# Fitting a nanobody to an acyl-CoA thioesterase

The target is an acyl-CoA thioesterase from the FCB group of bacteria, possibly just one domain of it. All structures and binding effects here come from computer modelling, with nothing measured in the lab.

Target sequence: MLMPKDTNGHGTIFGGVILSHLDIAGAVEARKHTTHRVVTVAIDKVEFIAPVEVGDLVSYYTKTERVGNSSVTVAIDVEAERADGTGTARVTLARAVYVAVDSRGNSVSL

Starting nanobody: QVQLQESGGGLVQAGGSLRLSCAASGSISKILEMDWDRQAPGKQRELVATISEDGETNYADSVKGRFTISRDNAKNTVYLQMNSLKPEDTAVYYCNALFIYSPSLSVLYWGQGTQVTVSS

A model of the two together, with the target as the first chain:
Amino acid sequence: MLMPKDTNGHGTIFGGVILSHLDIAGAVEARKHTTHRVVTVAIDKVEFIAPVEVGDLVSYYTKTERVGNSSVTVAIDVEAERADGTGTARVTLARAVYVAVDSRGNSVSL
Amino acid sequence: QVQLQESGGGLVQAGGSLRLSCAASGSISKILEMDWDRQAPGKQRELVATISEDGETNYADSVKGRFTISRDNAKNTVYLQMNSLKPEDTAVYYCNALFIYSPSLSVLYWGQGTQVTVSS
Repeated sequence: MLMPKDTNGHGTIFGGVILSHLDIAGAVEARKHTTHRVVTVAIDKVEFIAPVEVGDLVSYYTKTERVGNSSVTVAIDVEAERADGTGTARVTLARAVYVAVDSRGNSVSL
Repeated sequence: QVQLQESGGGLVQAGGSLRLSCAASGSISKILEMDWDRQAPGKQRELVATISEDGETNYADSVKGRFTISRDNAKNTVYLQMNSLKPEDTAVYYCNALFIYSPSLSVLYWGQGTQVTVSS
């Protein structure tokens, strides 16, 4: 994951919160492909393009990019609709990898 | 649609307690996670506590042991029990909820915030 200061610097206040939420949203997409519990093994190329401001409606659009034997790769597009009605901004694009696991945490087939 | 309504804020002496409430209107089965954030004047917004749909909780180090997040599914309400309050806990507290519309679309909703003021 890129540190906020490394790319554009804005969004730092909410960076960790947005990451947590996009991870959760990605897991929901991944669970379309399995009844097992999933765990996050990677979140890649997270660059914060625009900040999230107080009152914004933040949407997490997810799309399955790849289905492996035990893994699902999900693209997550994060948008903020401004509370003042001035429009939407893309907050970030991320890719996350989830793995299906059994009760002991070992990977299993989807 | 989802609306969040916070309540329970106010003025309290240091060492005291408050219980914040956040009532969600809508189906509880569509809420993946509920969080409490706070923002003090001139400071960055910080995550205070989270509770997932299966009841798993997490806390910021600054409030761990003093604050408890809980969920009442019958009332579609999330609570923040704040004990041993300190002046540095003074902030506007915001409830937010990560809401699922479909497996491919989740949306974050924010409440309007409730002021907590802790006097010494």

Residues are numbered sequentially along each chain, without an antibody numbering scheme, and all mutations are in the nanobody.

The starting design lays its CDR3 loop alongside a target strand, with the backbones of S104, S106 and L108 hydrogen-bonding to target T62, Y60 and V58. Nanobody L32, L98 and I100 rest against a neighbouring helix that carries target H21, I24 and V28. This design is the first lead, and each variant is built on and compared with the current lead.

1. D35H/P103G changes an aspartate that hydrogen-bonds to target H21 and a proline that sits against target K32. The pair is predicted to impair binding, and the model finds no reliable pose. Either losing the hydrogen bond or loosening CDR3 with glycine could be responsible.

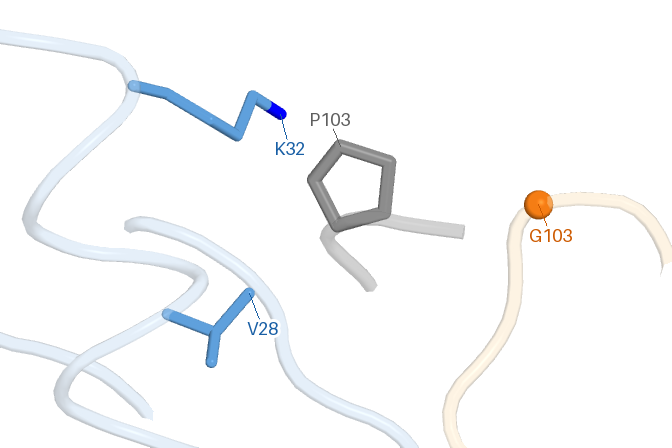
P103G near target V28 and K32, with old side chains in gray, new ones in orange and target residues in blue. These views use one predicted model apiece and draw its polar contacts as dashes; the text counts only contacts that most of the models share.

2. L98F/Y109R replaces the leucine lying against target H21, I24 and Y60, and the tyrosine on target L57. This variant is expected to enhance affinity and becomes the current lead. Both new residues keep those partners, but the pose shifts: nanobody E33 takes over from D35 in bonding to target H21, and P103 and S104 gain hydrogen bonds to target K32. Phenylalanine may fill the space between helix and strand more fully, though its effect cannot be separated from the arginine's.

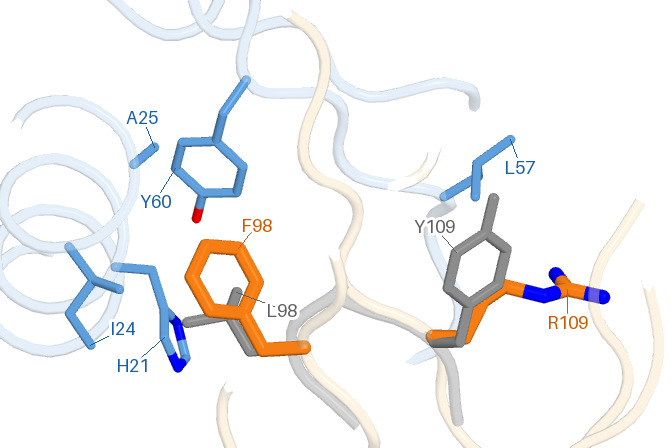
L98F/Y109R with target H21, I24, A25, L57 and Y60.

3. L32F/F98I/I100N/S106H alters three residues that touch the target helix, plus the serine paired with target Y60. The prediction is impaired binding. The nanobody docks differently, with I98 on target V99, N100 bonding to target N106, and H106 at target V39 and G105. Reshaping so much of the helix-facing surface probably spoils the original fit.

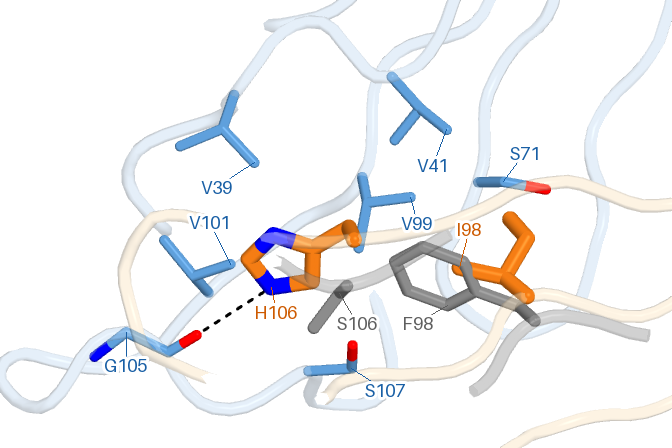
S106H and F98I near target V39, V99 and G105.

4. In L32I/D35N/L105W/S106T, the old L32 touches target I24 and V28, L105 covers target S59 to Y61, and S106 pairs with target Y60. D35 has no stable partner. Affinity is expected to fall sharply, and no dependable pose emerges. Extra bulk along the strand is one possible cause.

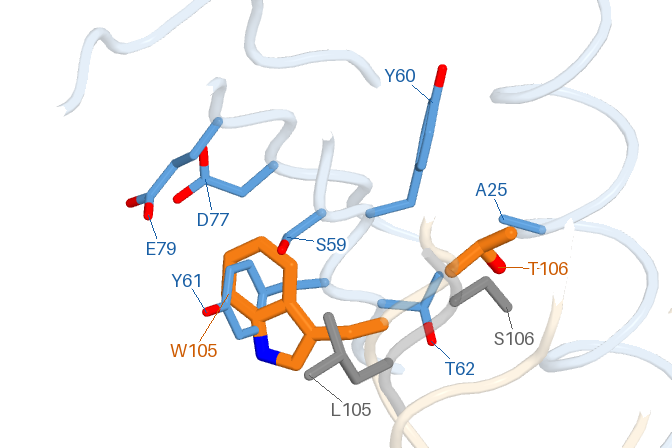
S106T and L105W beside target A25 and S59 to T62.

5. L108Y changes a single residue, whose side chain meets target H21 while its backbone pairs with target V58. It is predicted to improve binding and is carried forward. Tyrosine keeps both interactions, and nanobody E33 and D35 gain salt bridges to target K5. The larger ring may fit better against the histidine, with some help from those charge pairs.

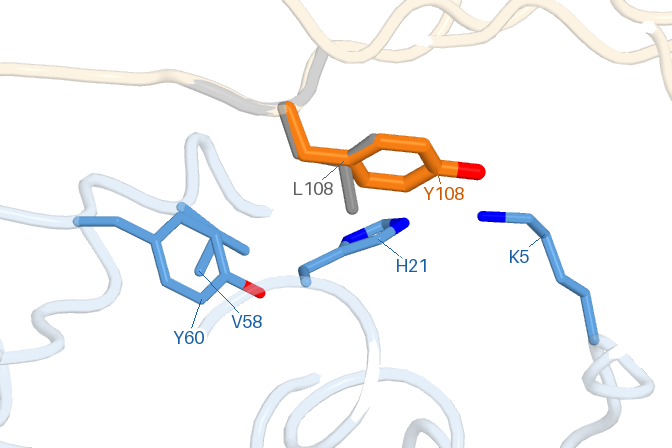
L108Y with target K5, H21, V58 and Y60.

6. F98S/P103Y/V107H/Y108W swaps both aromatics on target H21, the proline bonded through its backbone to target K32, and the valine on target L57. The model expects much reduced affinity and cannot place the nanobody with confidence. Serine could leave a gap at 98 and tryptophan could crowd 108, but neither is tested alone.

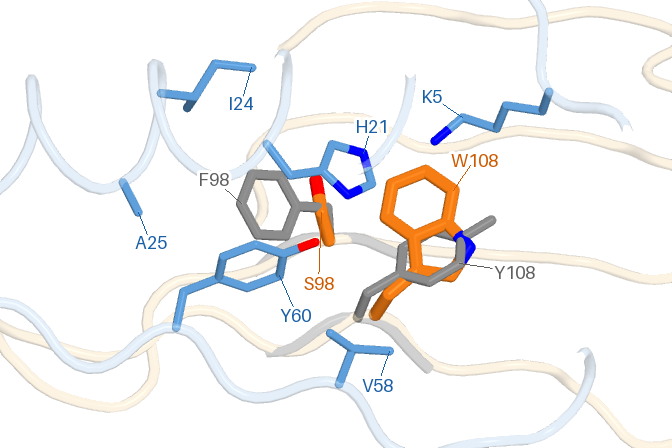
Y108W and F98S among target H21, I24, V58 and Y60.

7. S106G/Y108G strips the side chains from the residues paired with target Y60 and V58. Binding is predicted to be severely impaired. Both backbone pairings survive in a shifted pose, but position 108 no longer reaches target H21, and L32 loses target V28. Backbone bonds alone seem insufficient, and two glycines probably make the loop costlier to hold in place.

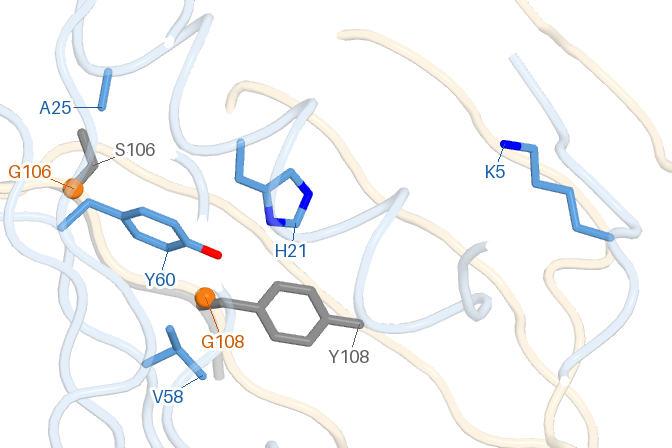
Y108G and S106G with target H21, A25, V58 and Y60.

8. N58D/V107R changes a CDR2 asparagine that grazes target L2 and the valine on target L57. Enhanced affinity is expected, making this the current lead. R107 lies across target L57 and S59 and hydrogen-bonds to the serine, while S104 regains a bond to target E29 and E33 loses its salt bridge. Since nanobody D58 makes no lasting contact, the arginine, with its long stem and polar tip, is the likelier contributor.

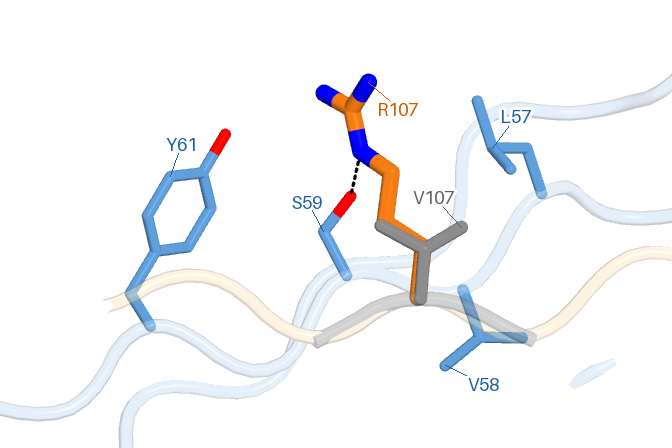
V107R over target L57, V58, S59 and Y61.

9. I100T/R107A shrinks the isoleucine on target V28 and the arginine on target L57 and S59. The predicted result is badly impaired binding, with no trustworthy pose. Giving up coverage of both helix and strand is a plausible explanation.

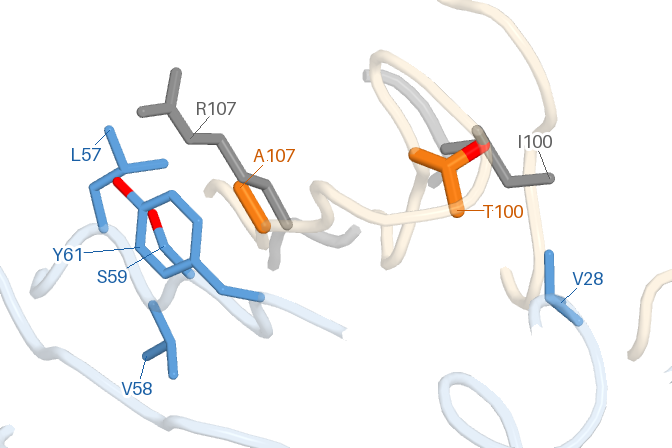
R107A and I100T near target V28, L57 and S59.

10. L32V/E33H alters the CDR1 leucine on target I24 and V28 and the glutamate bonded to target H21. This is expected to reduce affinity. V32 makes no consistent contact, H33 only brushes target H21, and P103 loses its bond to target K32. Valine may simply be too short to reach the helix.

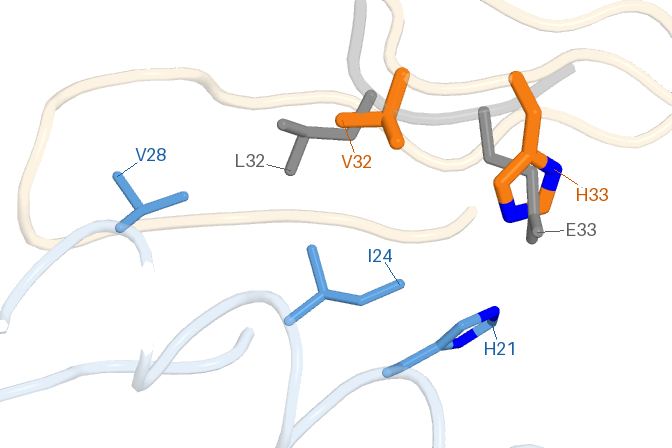
L32V/E33H facing target H21, I24 and V28.

11. D35H/L105Y/S106G/R109G involves the leucine on target S59 and Y61, the serine paired with target Y60, and two residues with little or no contact. The combination is predicted to impair binding greatly and yields no convincing pose. Two glycines again enter CDR3, so flexibility is a suspect, though the other mutations may matter too.

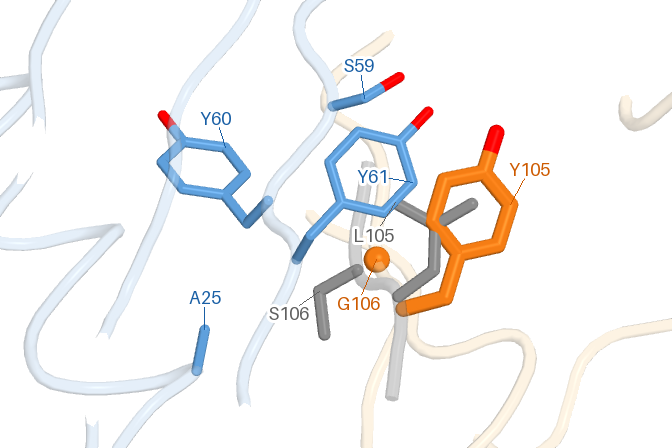
L105Y and S106G beside target A25, S59, Y60 and Y61.

12. Y108N/R109H replaces the tyrosine against target H21 and an arginine that now just skims target L57. Affinity is expected to be reduced. N108 keeps the backbone pairing and adds hydrogen bonds to target H21 and Y60, while H109 has no steady partner. The new polar bonds apparently do not make up for the lost packing.

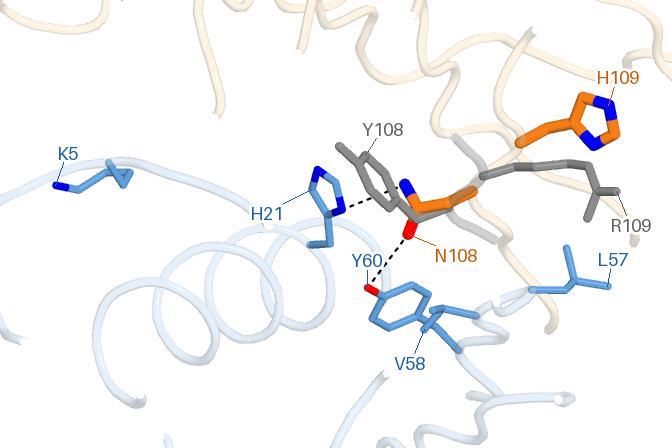
Y108N/R109H with target H21, L57, V58 and Y60.

13. R107A/R109Y exchanges the arginine bonded to target S59 and the one at the edge of target L57. The model predicts strongly impaired binding. Y109 settles on target L57, but A107 hardly meets the strand, and L32 and L105 lose target V28 and S59, respectively. Both variants containing R107A fare poorly, suggesting that this position needs reach.

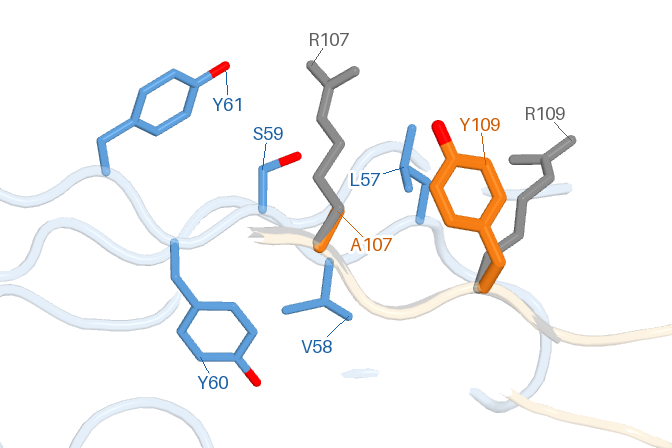
R107A/R109Y along target L57 to Y61.

14. K30R/E33L/M34W/S106A changes two CDR1 residues with no stable contact, the glutamate bonded to target H21, and the serine paired with target Y60. It is predicted to improve binding and takes over as the current lead. A106 keeps the backbone pairing, R30 and L33 lightly touch target V28 and H21, and W34 has no regular partner. These contacts do not explain the gain, but the hydrogen bond from E33 appears dispensable.

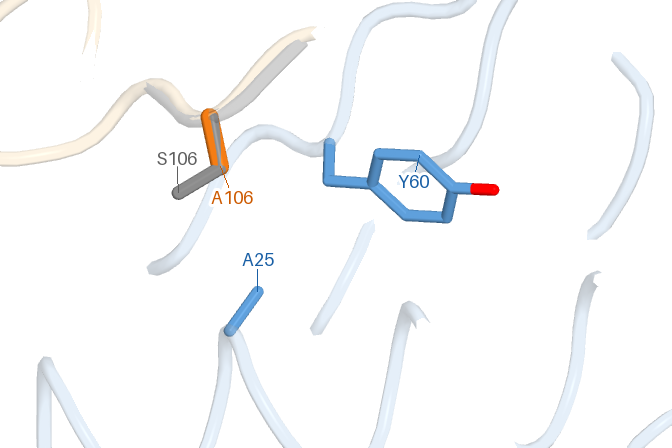
S106A near target A25 and Y60.

15. F98N replaces only the ring lodged against target H21, I24 and Y60. A large reduction in affinity is expected. Asparagine retains just target H21, the pose shifts, and nanobody W110 leaves target D56. This single mutation is the clearest evidence that the site favors a large nonpolar side chain.

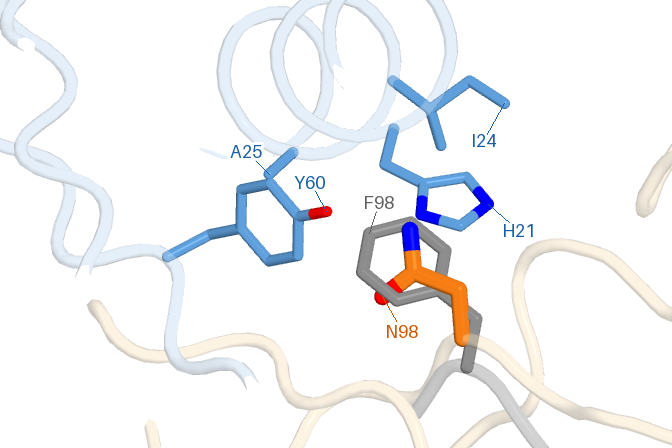
F98N with target H21, I24, A25 and Y60.

16. T50L/Y59I/A106Q/R107W alters two CDR2 residues without steady contacts, the alanine paired with target Y60, and the arginine on target L57 and S59. Binding is predicted to be heavily impaired. W107 keeps the arginine's partners, while Q106 presses on target A25 and the pose shifts. Glutamine may crowd the helix, or the CDR2 mutations may disturb the nanobody itself; the contacts do not settle it.

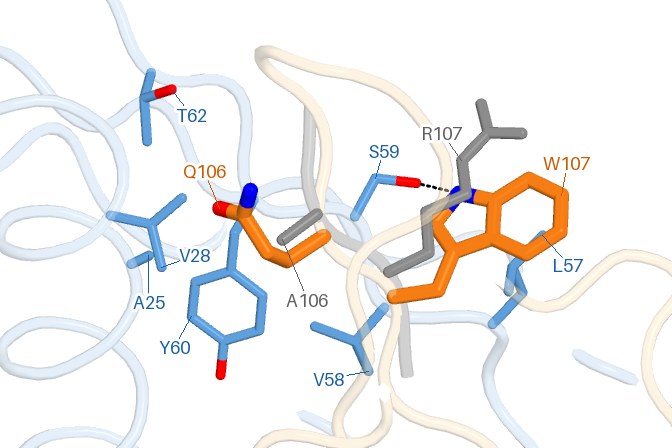
A106Q and R107W near target A25, L57, S59 and Y60.

The best design is variant 14, carrying K30R/E33L/M34W/N58D/L98F/S106A/V107R/L108Y/Y109R. It is predicted to bind far better than the starting nanobody, with a confidently modelled interface.

Final nanobody: QVQLQESGGGLVQAGGSLRLSCAASGSISRILLWDWDRQAPGKQRELVATISEDGETDYADSVKGRFTISRDNAKNTVYLQMNSLKPEDTAVYYCNAFFIYSPSLARYRWGQGTQVTVSS

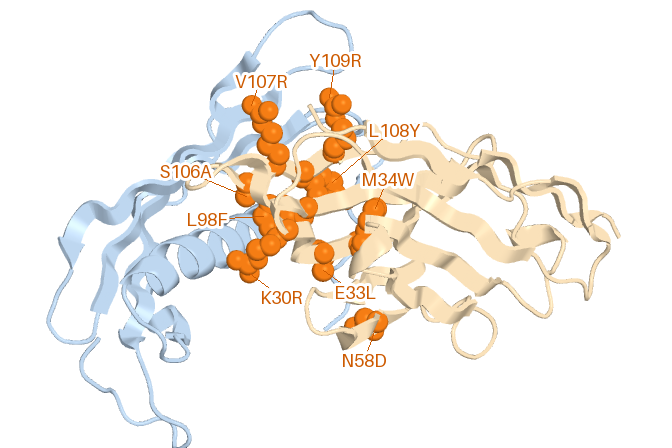
The final complex, with the target in pale blue, the nanobody in pale orange and side chains that differ from the start as orange spheres.

What does this target want? The predictions favor a CDR3 whose backbone pairs with target T62, Y60 and V58 through positions 104, 106 and 108, supported by well-fitted side chains. The strongest evidence is for two aromatics: F98 against target H21, I24 and Y60, and Y108 against target H21. Position 107 suits arginine, which spans target L57 and bonds to target S59, while 106 does best with a small residue such as alanine or serine.

Around this core, the favored designs keep nonpolar L32 and I100 on the target helix, L105 on target S59 and Y61, and P103 and S104 bonded to target K32. Framework W110 adds packing on target I13 and V54 to D56. The predictions argue against small polar residues at 98 or 108, alanine at 107, shorter side chains facing the helix, and new glycines or bulk at 105 and 106, although most of these were tested only in combination.